# Side chains at a minibinder's interface with a LytTR-type protein

The target is an HTH LytTR-type domain-containing protein from Companilactobacillus: MKINFNQDDKIPKNEIDVTVKAANFSNEVQELMKKLEELNSKFSVVPLSVDDRVVMVQIDQIIAIEVFENELTIYTHENVYRLRGQLKKMVERINDGNFVQISKNTVINLNHLDSLETAFSGNMTAFLTDDLKFSVSRKYLTELKRQLGM

The starting design is a 91-residue minibinder: SDDDDFRRRYGNFQNFFDRDEVRLYVNRATGSFAVVAPPGRRDDVTLEERDDELIVDMAGIPVRFARRFYDVERIDDPQLGLVLIFRRRRQ

In silico complex, binder last:
């Protein structure tokens, strides 16, 4: 299989255009197309193992994720779920670019961000839906502003 | 394979986990999912409908999800067995 990179300035900077060329639509091509679609797919749901059950959680319902001593707290519109895990691995399972880390222990969903405001201390506070708020660490503020186009 | 046969008939689903040959599939693009019990395992899958929640018991493992997001389709597939498809409703 030949693999080439061709720069094309007409393509937006955050996009990749993939073209598969083959003589026929073989089983190998079908498997390749399936793998490419998996890389390109956004997840709409994430299964969570909570105690002795599985909860199918809609990713767009997740507001924020916190970790404390290897316990994740996942805030959703309807429920708050707690389970053992690592923040990095949970963000990888969600696989959604709208989930942005704002401190060592906190990731927020930008789709639920209402405002980003300066607190009395001079620190930034992220105000989310459902009256949730979280402090933004200075180390993460620059990347958060970039994601927001600021 | 059974996973390939499922995908050919029902769409781009990936197997997430299995319990005693009962399989959970997730369609990552749509947010739909399916539970498949082969012909000899139909009694290992039950569906409970509550006011705001659906609960599928997969051979002793409850799978819970919000009722408002899903329509349920039951299919008796001659090859694959009992197929429950939970189709994500469009808003």
């Amino acid at each position: 299989m030949k693999i080439n990179f061709n720069q094309d300035d007409k393509i937006p900077k955050n996009e990749i255009d993939v073209t598969v060329k083959a003589a026929n639509f073989s089983n190998e091509v079908q498997e390749l197309m399936k793998k490419l679609e998996e890389l390109n797919s956004k997840f709409s749901v994430v299964p969570l193992s909570v105690d002795d059950r599985v909860v199918m959680v809609q990713i767009d319902q997740i507001i924020a994720i916190e970790v404390f001593e290897n316990e994740l707290t996942i805030y959703t519109h309807e429920n708050v779920y707690r389970l053992r895990g690592q923040l990095k691995k949970m963000v990888e399972r969600i696989n959604d670019g709208n989930f942005v880390q704002i401190s060592k222990n906190t990731v927020i969903n930008l789709n639920h961000l209402d405002s980003l405001e300066t607190a009395f201390s001079g620190n930034m506070t992220a105000f989310l839906t459902d009256d949730l708020k979280f402090s933004v660490s200075r180390k993460y503020l620059t990347e958060l502003k970039r994601q927001l186009g600021m | 394979s059974d996973d390939d046969d499922f995908r050919r008939r029902y769409g781009n689903f990936q197997n997430f986990f299995d319990r005693d040959e009962v399989r959970l599939y997730v369609n990552r693009a749509t947010g739909s999912f399916a539970v498949v019990a082969p012909p000899g395992r139909r009694d290992d899958v039950t569906l409970e409908e509550r006011d705001d929640e659906l609960i599928v018991d997969m051979a002793g493992i409850p799978v819970r999800f919000a009722r408002r997001f899903y329509d349920v389709e039951r299919i008796d597939d001659p090859q694959l067995g009992l197929v429950l498809i939970f189709r994500r409703r469009r808003q």

The site centres on the target strand running from R53 to Q58. Binder strand 6 pairs with it, P62 and R64 making backbone hydrogen bonds to target V54 and M56. Binder F33, V63 and F65 gather around target M56, while binder R28 reaches the target loop at F43 and S44. Target Q58, D60, Q61 and E78 form a polar flank.

Every structure and every effect on binding here comes from computation, not experiment. Each round tests a mutation on the best design so far, the incumbent.

## Round 1: R88S

Binder R88, on strand 8, lies against target Q58, hydrogen-bonds to it and forms a salt bridge with target D60. The thing to know about R88S is that it greatly strengthens the predicted interaction, so it is carried forward.

Serine makes no lasting contact, but binder R90 takes over the bridge to D60, and binder R28 gains hydrogen bonds to the target backbone at V45 and R93. Removing the long arginine probably lets the surrounding interface settle better.

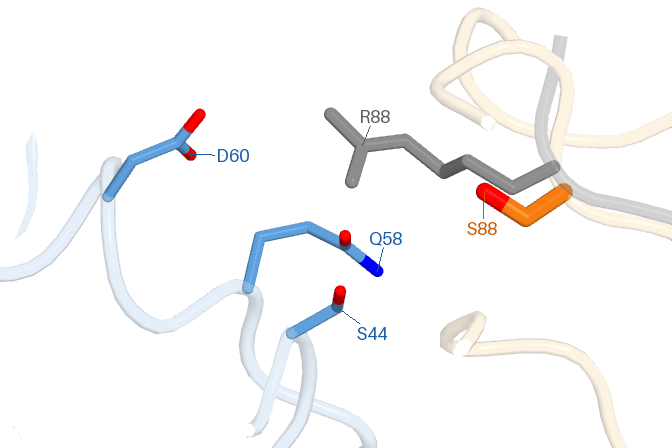
R88S near target S44, Q58 and D60, with the old side chain gray, the new one orange and target residues blue. These views use one predicted model apiece and draw its polar contacts as dashes; the text counts only contacts that most of the models share.

## Round 2: F69V

Binder F69 sits in a loop, resting on target Q58 and Q61. Scoring of F69V places it far below the incumbent, which stays.

The variant cannot be placed reliably on the target, so its contacts are uncertain. Valine plausibly lacks the reach and flat face that the ring offers the glutamines.

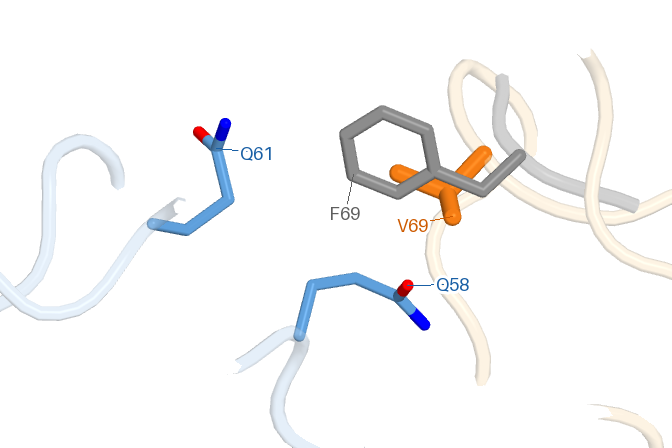
F69V laid onto the earlier design's pose, beside target Q58 and Q61.

## Round 3: F69R

The same ring on target Q58 and Q61 now becomes arginine. In this binder, F69R sharply reduces predicted binding, and F69 remains.

Arginine still meets Q58 but leaves Q61, and binder R90 loses its bridge to target D60. New hydrogen bonds from the backbone of binder R28 and G31 to target S44 do not compensate. Length alone apparently cannot replace the ring.

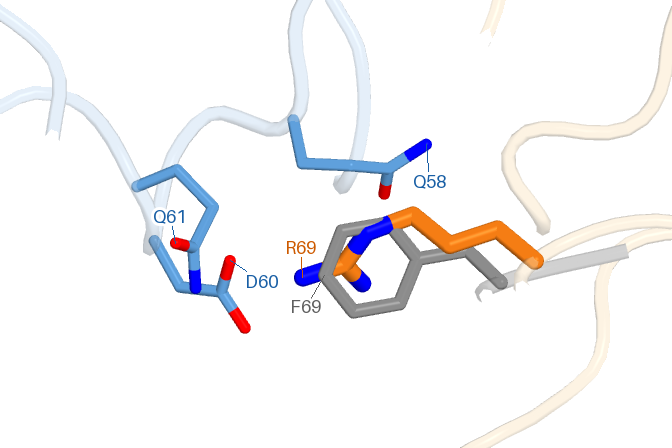
F69R with target Q58, D60 and Q61.

## Round 4: R64I

Binder R64 pairs through its backbone with target V54 and M56, while its side chain lies against the similarly charged target R53. Of the incumbent and the R64I variant, the better predicted binder is the variant, which takes over.

Isoleucine keeps both the strand pairing and the packing on R53. The likely gain is relief from charge repulsion, and a beta-branched residue also suits a strand.

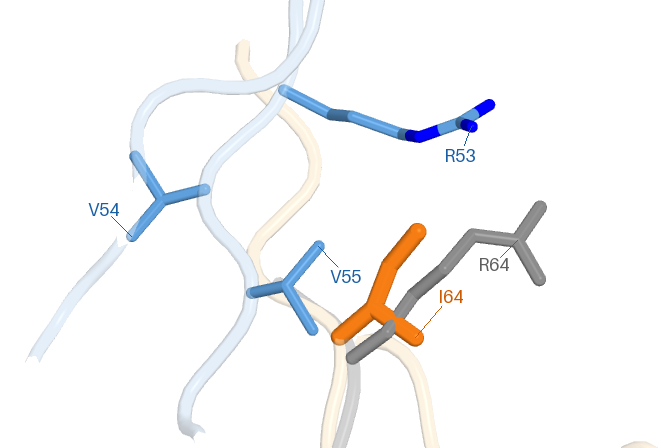
R64I beside target R53, V54 and V55.

## Round 5: F65H

Binder F65, next along strand 6, contacts target M56. The thing to know about F65H is that it weakens the modelled interaction, so it is dropped.

Histidine still touches M56, though binder R28 comes away from target V46. I suspect a polar ring is costly to bury beside methionine.

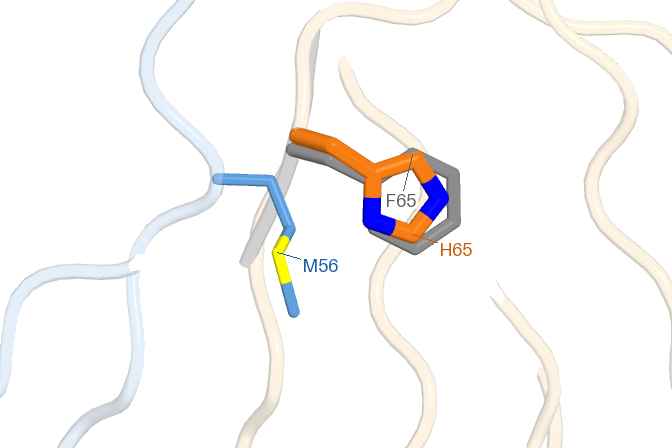
F65H with target M56.

## Round 6: F69L

Leucine now replaces binder F69, the ring against target Q58 and Q61. Scoring puts F69L far below the incumbent, and the phenylalanine stays.

Leucine finds no stable contact, and binder R28 loses its hold on target V45 and V46. Taken with valine and arginine, this suggests that aromatic shape matters here beyond hydrophobicity or length.

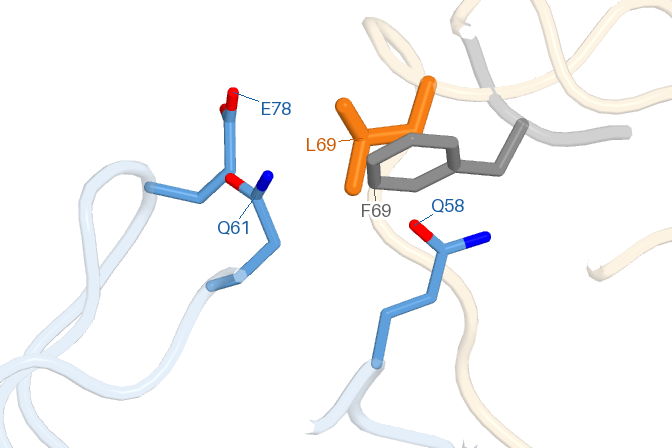
F69L near target Q58, Q61 and E78.

## Round 7: R90K

In the incumbent's model, binder loop residue R90 hydrogen-bonds to target S44. Here R90K does not appreciably alter predicted binding, so R90 is retained.

Lysine forms a salt bridge with target D60 instead, apparently exchanging one polar contact for another of similar worth.

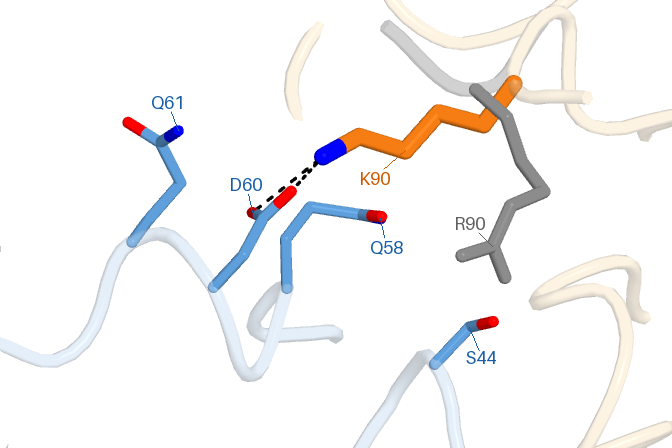
R90K with target S44, Q58, D60 and Q61.

## Round 8: F17L

Binder F17, on strand 1, leans on target V54. Between the incumbent and F17L, the variant is expected to bind better, and it becomes the incumbent.

Leucine only grazes V54, and binder V26 loses contact with target P47, so the contacts do not explain the gain. Perhaps the smaller side chain eases crowding.

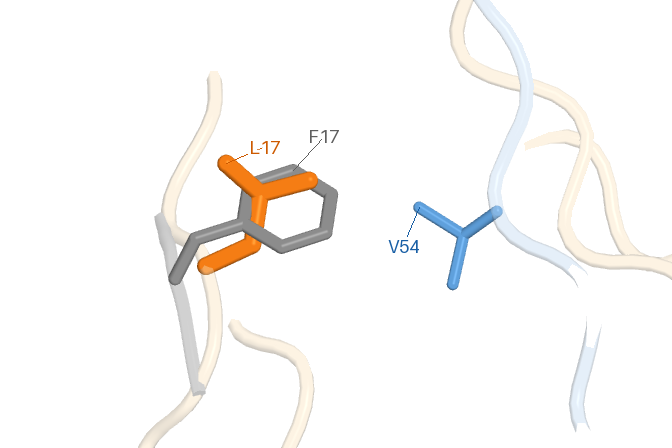
F17L beside target V54.

## Round 9: A29L

Binder A29, in a loop, hydrogen-bonds through its backbone to target S44. The thing to know about A29L is that it leaves the computed interaction about where it was, and alanine stays.

Leucine keeps that bond and adds packing against target S41 and F43. These contacts may be too peripheral to contribute much.

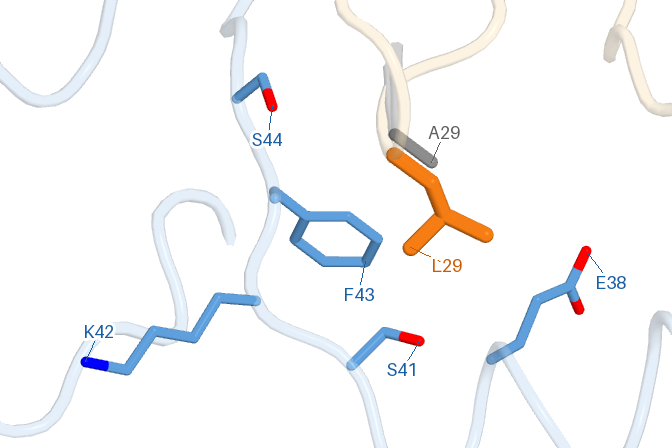
A29L with target S41, K42, F43 and S44.

## Round 10: G31N

Binder G31, on strand 3, makes only glancing contact with target S44 and V45. Scoring of G31N places it below the incumbent, so it is set aside.

Asparagine packs against S44 and hydrogen-bonds to it, but the binder shifts. Binder F33, I64 and R68 gain contacts, while binder F16 leaves target V54, binder L24 leaves target M56, and binder R28 loses its backbone pairing with S44. Making room for a side chain seems to cost more than the new bonds return.

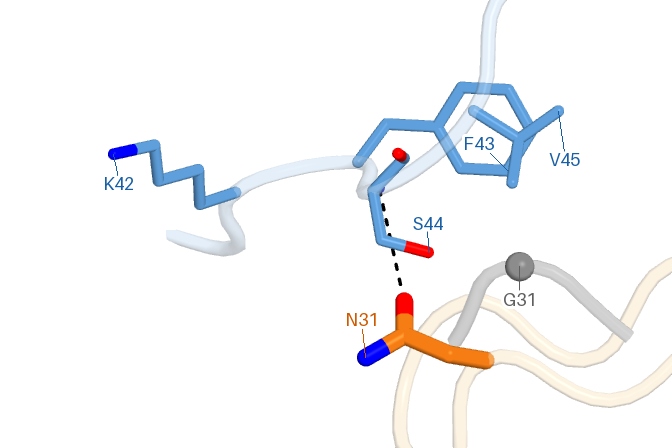
G31N near target K42, F43, S44 and V45.

## Round 11: F33W

Binder F33, also on strand 3, sits against target M56. In this binder, F33W greatly reduces predicted binding and is not kept.

Tryptophan reaches target V45 as well as M56, but the pose moves, and binder F16, L24 and R28 lose the same contacts as with G31N. The larger ring probably wedges the partners out of their preferred fit.

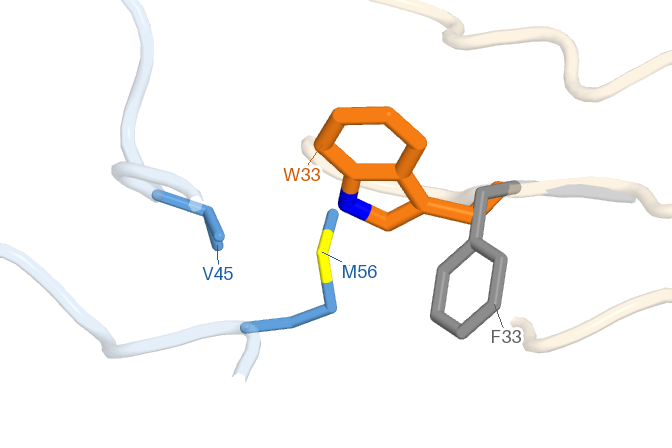
F33W with target V45 and M56, the old binder laid onto the new pose.

## Round 12: I64W

Binder I64 lies against target R53 and pairs with the backbone of target V54 and M56. Of the incumbent and the I64W variant, neither is clearly the better predicted binder, so isoleucine stays.

Tryptophan preserves these contacts and extends to target V55. With the positive charge already gone, extra bulk appears to be tolerated without adding much.

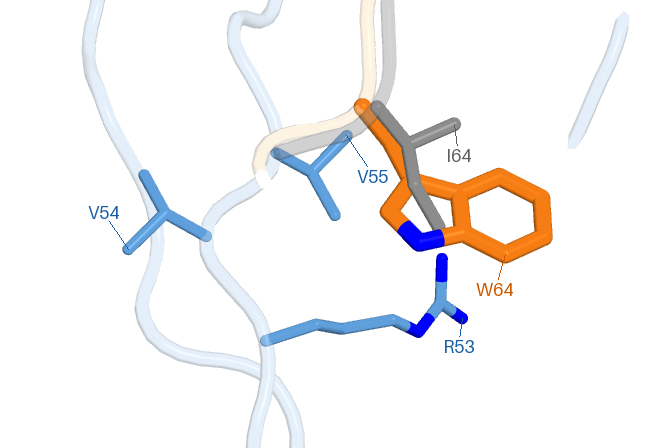
I64W alongside target R53, V54 and V55.

## Round 13: F33M

Binder F33, the ring on target M56, now becomes methionine. The thing to know about F33M is that it severely weakens the modelled interaction, and F33 remains.

Methionine still meets M56 and binder R68 gains a hydrogen bond to target Q61, but binder L24 leaves M56, and binder R28 loses its backbone pairing with target V45 and its packing on V46. Since both a larger ring and a flexible chain fare badly, this space seems fitted to phenylalanine.

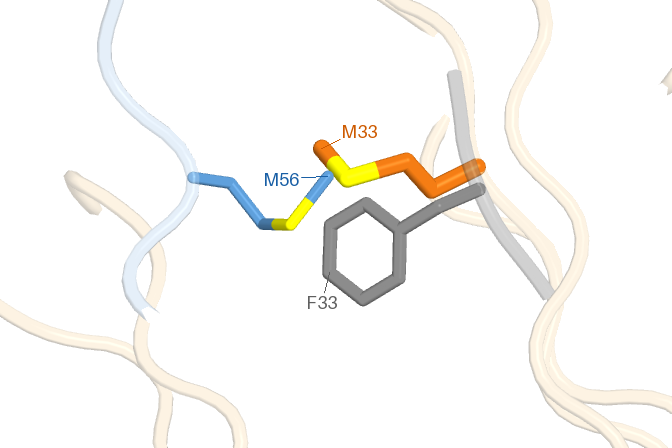
F33M beside target M56.

## Round 14: F65A

Binder F65, against target M56, is cut back to alanine. Scoring places F65A above the incumbent, and it is carried forward.

The methyl group still reaches M56. Binder R68 gains a hydrogen bond to target Q61, while binder V63 loses contact with target V54. Together with the histidine result, this suggests the position prefers a nonpolar group and fits better without a ring's bulk.

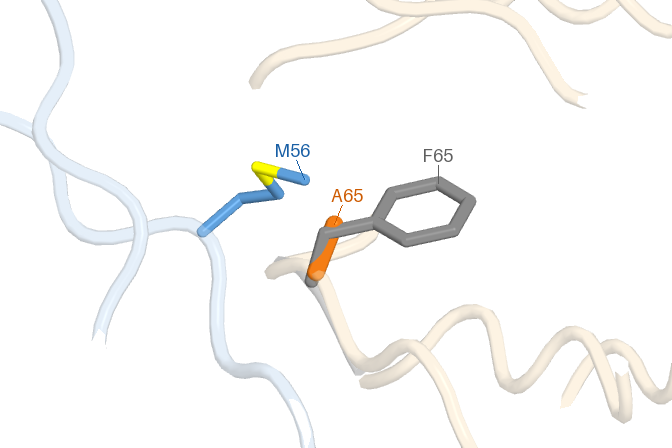
F65A next to target M56.

## Round 15: Y70F

Binder Y70, on strand 7, hydrogen-bonds to target Q58. In this binder, Y70F reduces predicted binding, so tyrosine stays.

Phenylalanine merely brushes Q58. Because only the hydroxyl is removed, the missing hydrogen bond is the likely cause.

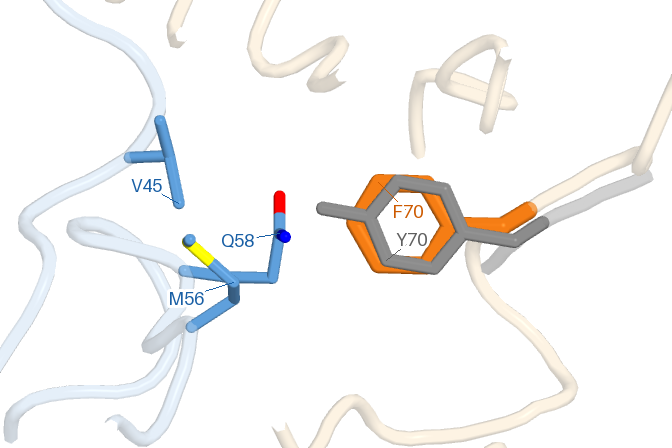
Y70F with target V45, M56 and Q58.

## Round 16: R90N

Binder R90 now lies along target Q58 and bridges to target D60. Between the incumbent and R90N, the prediction favors neither, and arginine is retained.

Asparagine has no persistent contact with the target. As lysine is also tolerated, the salt bridge probably contributes little, as is common where water competes for charged groups.

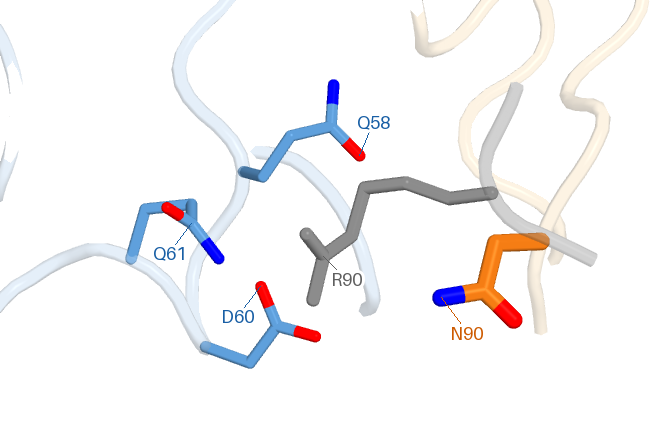
R90N near target Q58, D60 and Q61.

## Round 17: V63M

Binder V63, within the paired strand, touches target M56. The thing to know about V63M is that it weakens the computed interaction, so it is dropped.

Methionine contacts both target V54 and M56, but neighbouring binder I64 comes off target R53. The longer chain may crowd the junction between the strands.

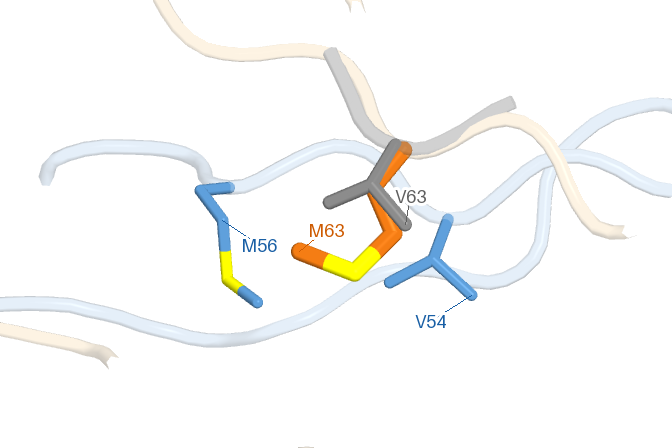
V63M with target V54 and M56.

## Round 18: V63W

The same valine against target M56 now becomes tryptophan. Scoring of V63W places it far below the incumbent, which stands.

The ring touches target V54 and M56, but binder F16 and L24 lose their respective contacts with them, and binder R28 loses its backbone pairing with target V45. The penalty grows from methionine to tryptophan, which points to limited room.

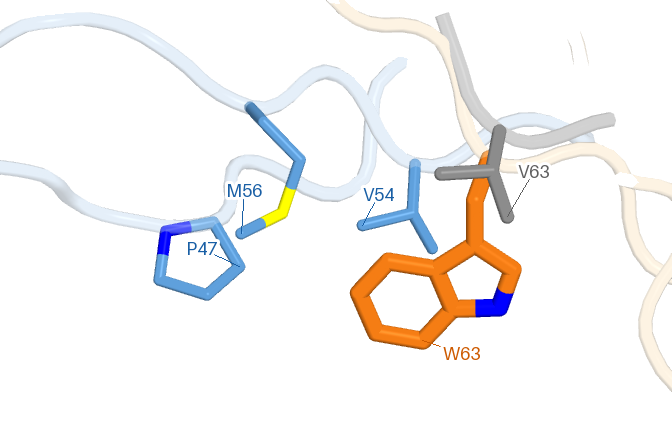
V63W near target P47, V54 and M56.

## The best design: R88S+R64I+F17L+F65A

The top-ranked variant is predicted to bind far better than the start, and its interface is modelled with confidence.

Its sequence is: SDDDDFRRRYGNFQNFLDRDEVRLYVNRATGSFAVVAPPGRRDDVTLEERDDELIVDMAGIPVIAARRFYDVERIDDPQLGLVLIFRSRRQ

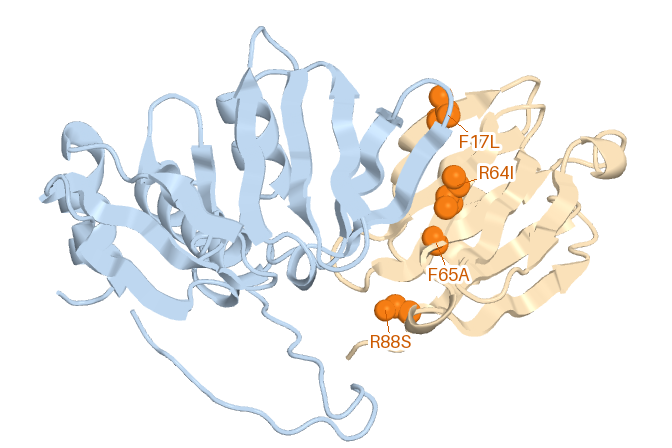
The whole final complex, with the target pale blue, the binder pale orange and the side chains that differ from the start as orange spheres.

## What this target wants from a binder

The predictions favor backbone pairing from binder P62 and I64 to target V54 and M56, with a snug nonpolar cluster around M56. On the binder, that means phenylalanine at 33, compact valine at 63 and alanine at 65, supported by L24 and V26. Binder R28 holds the target backbone at S44 and V45, and several poorer variants loosen that grip. On the polar flank, the models favor the ring of binder F69 against target Q58 and Q61, and the hydroxyl of binder Y70 bonded to Q58.

Elsewhere on the binder, they prefer an uncharged hydrophobic residue at 64 opposite target R53, serine over arginine at 88, leucine over phenylalanine at 17, and glycine over asparagine at 31. Positions 29 and 90 tolerate the changes tried.

The predictions argue against positive charge at binder position 64, a polar ring at 65, added bulk at 33 or 63, and loss of the ring at 33 or 69. Extra local contacts are a poor guide here, since every retained mutation makes a side chain smaller.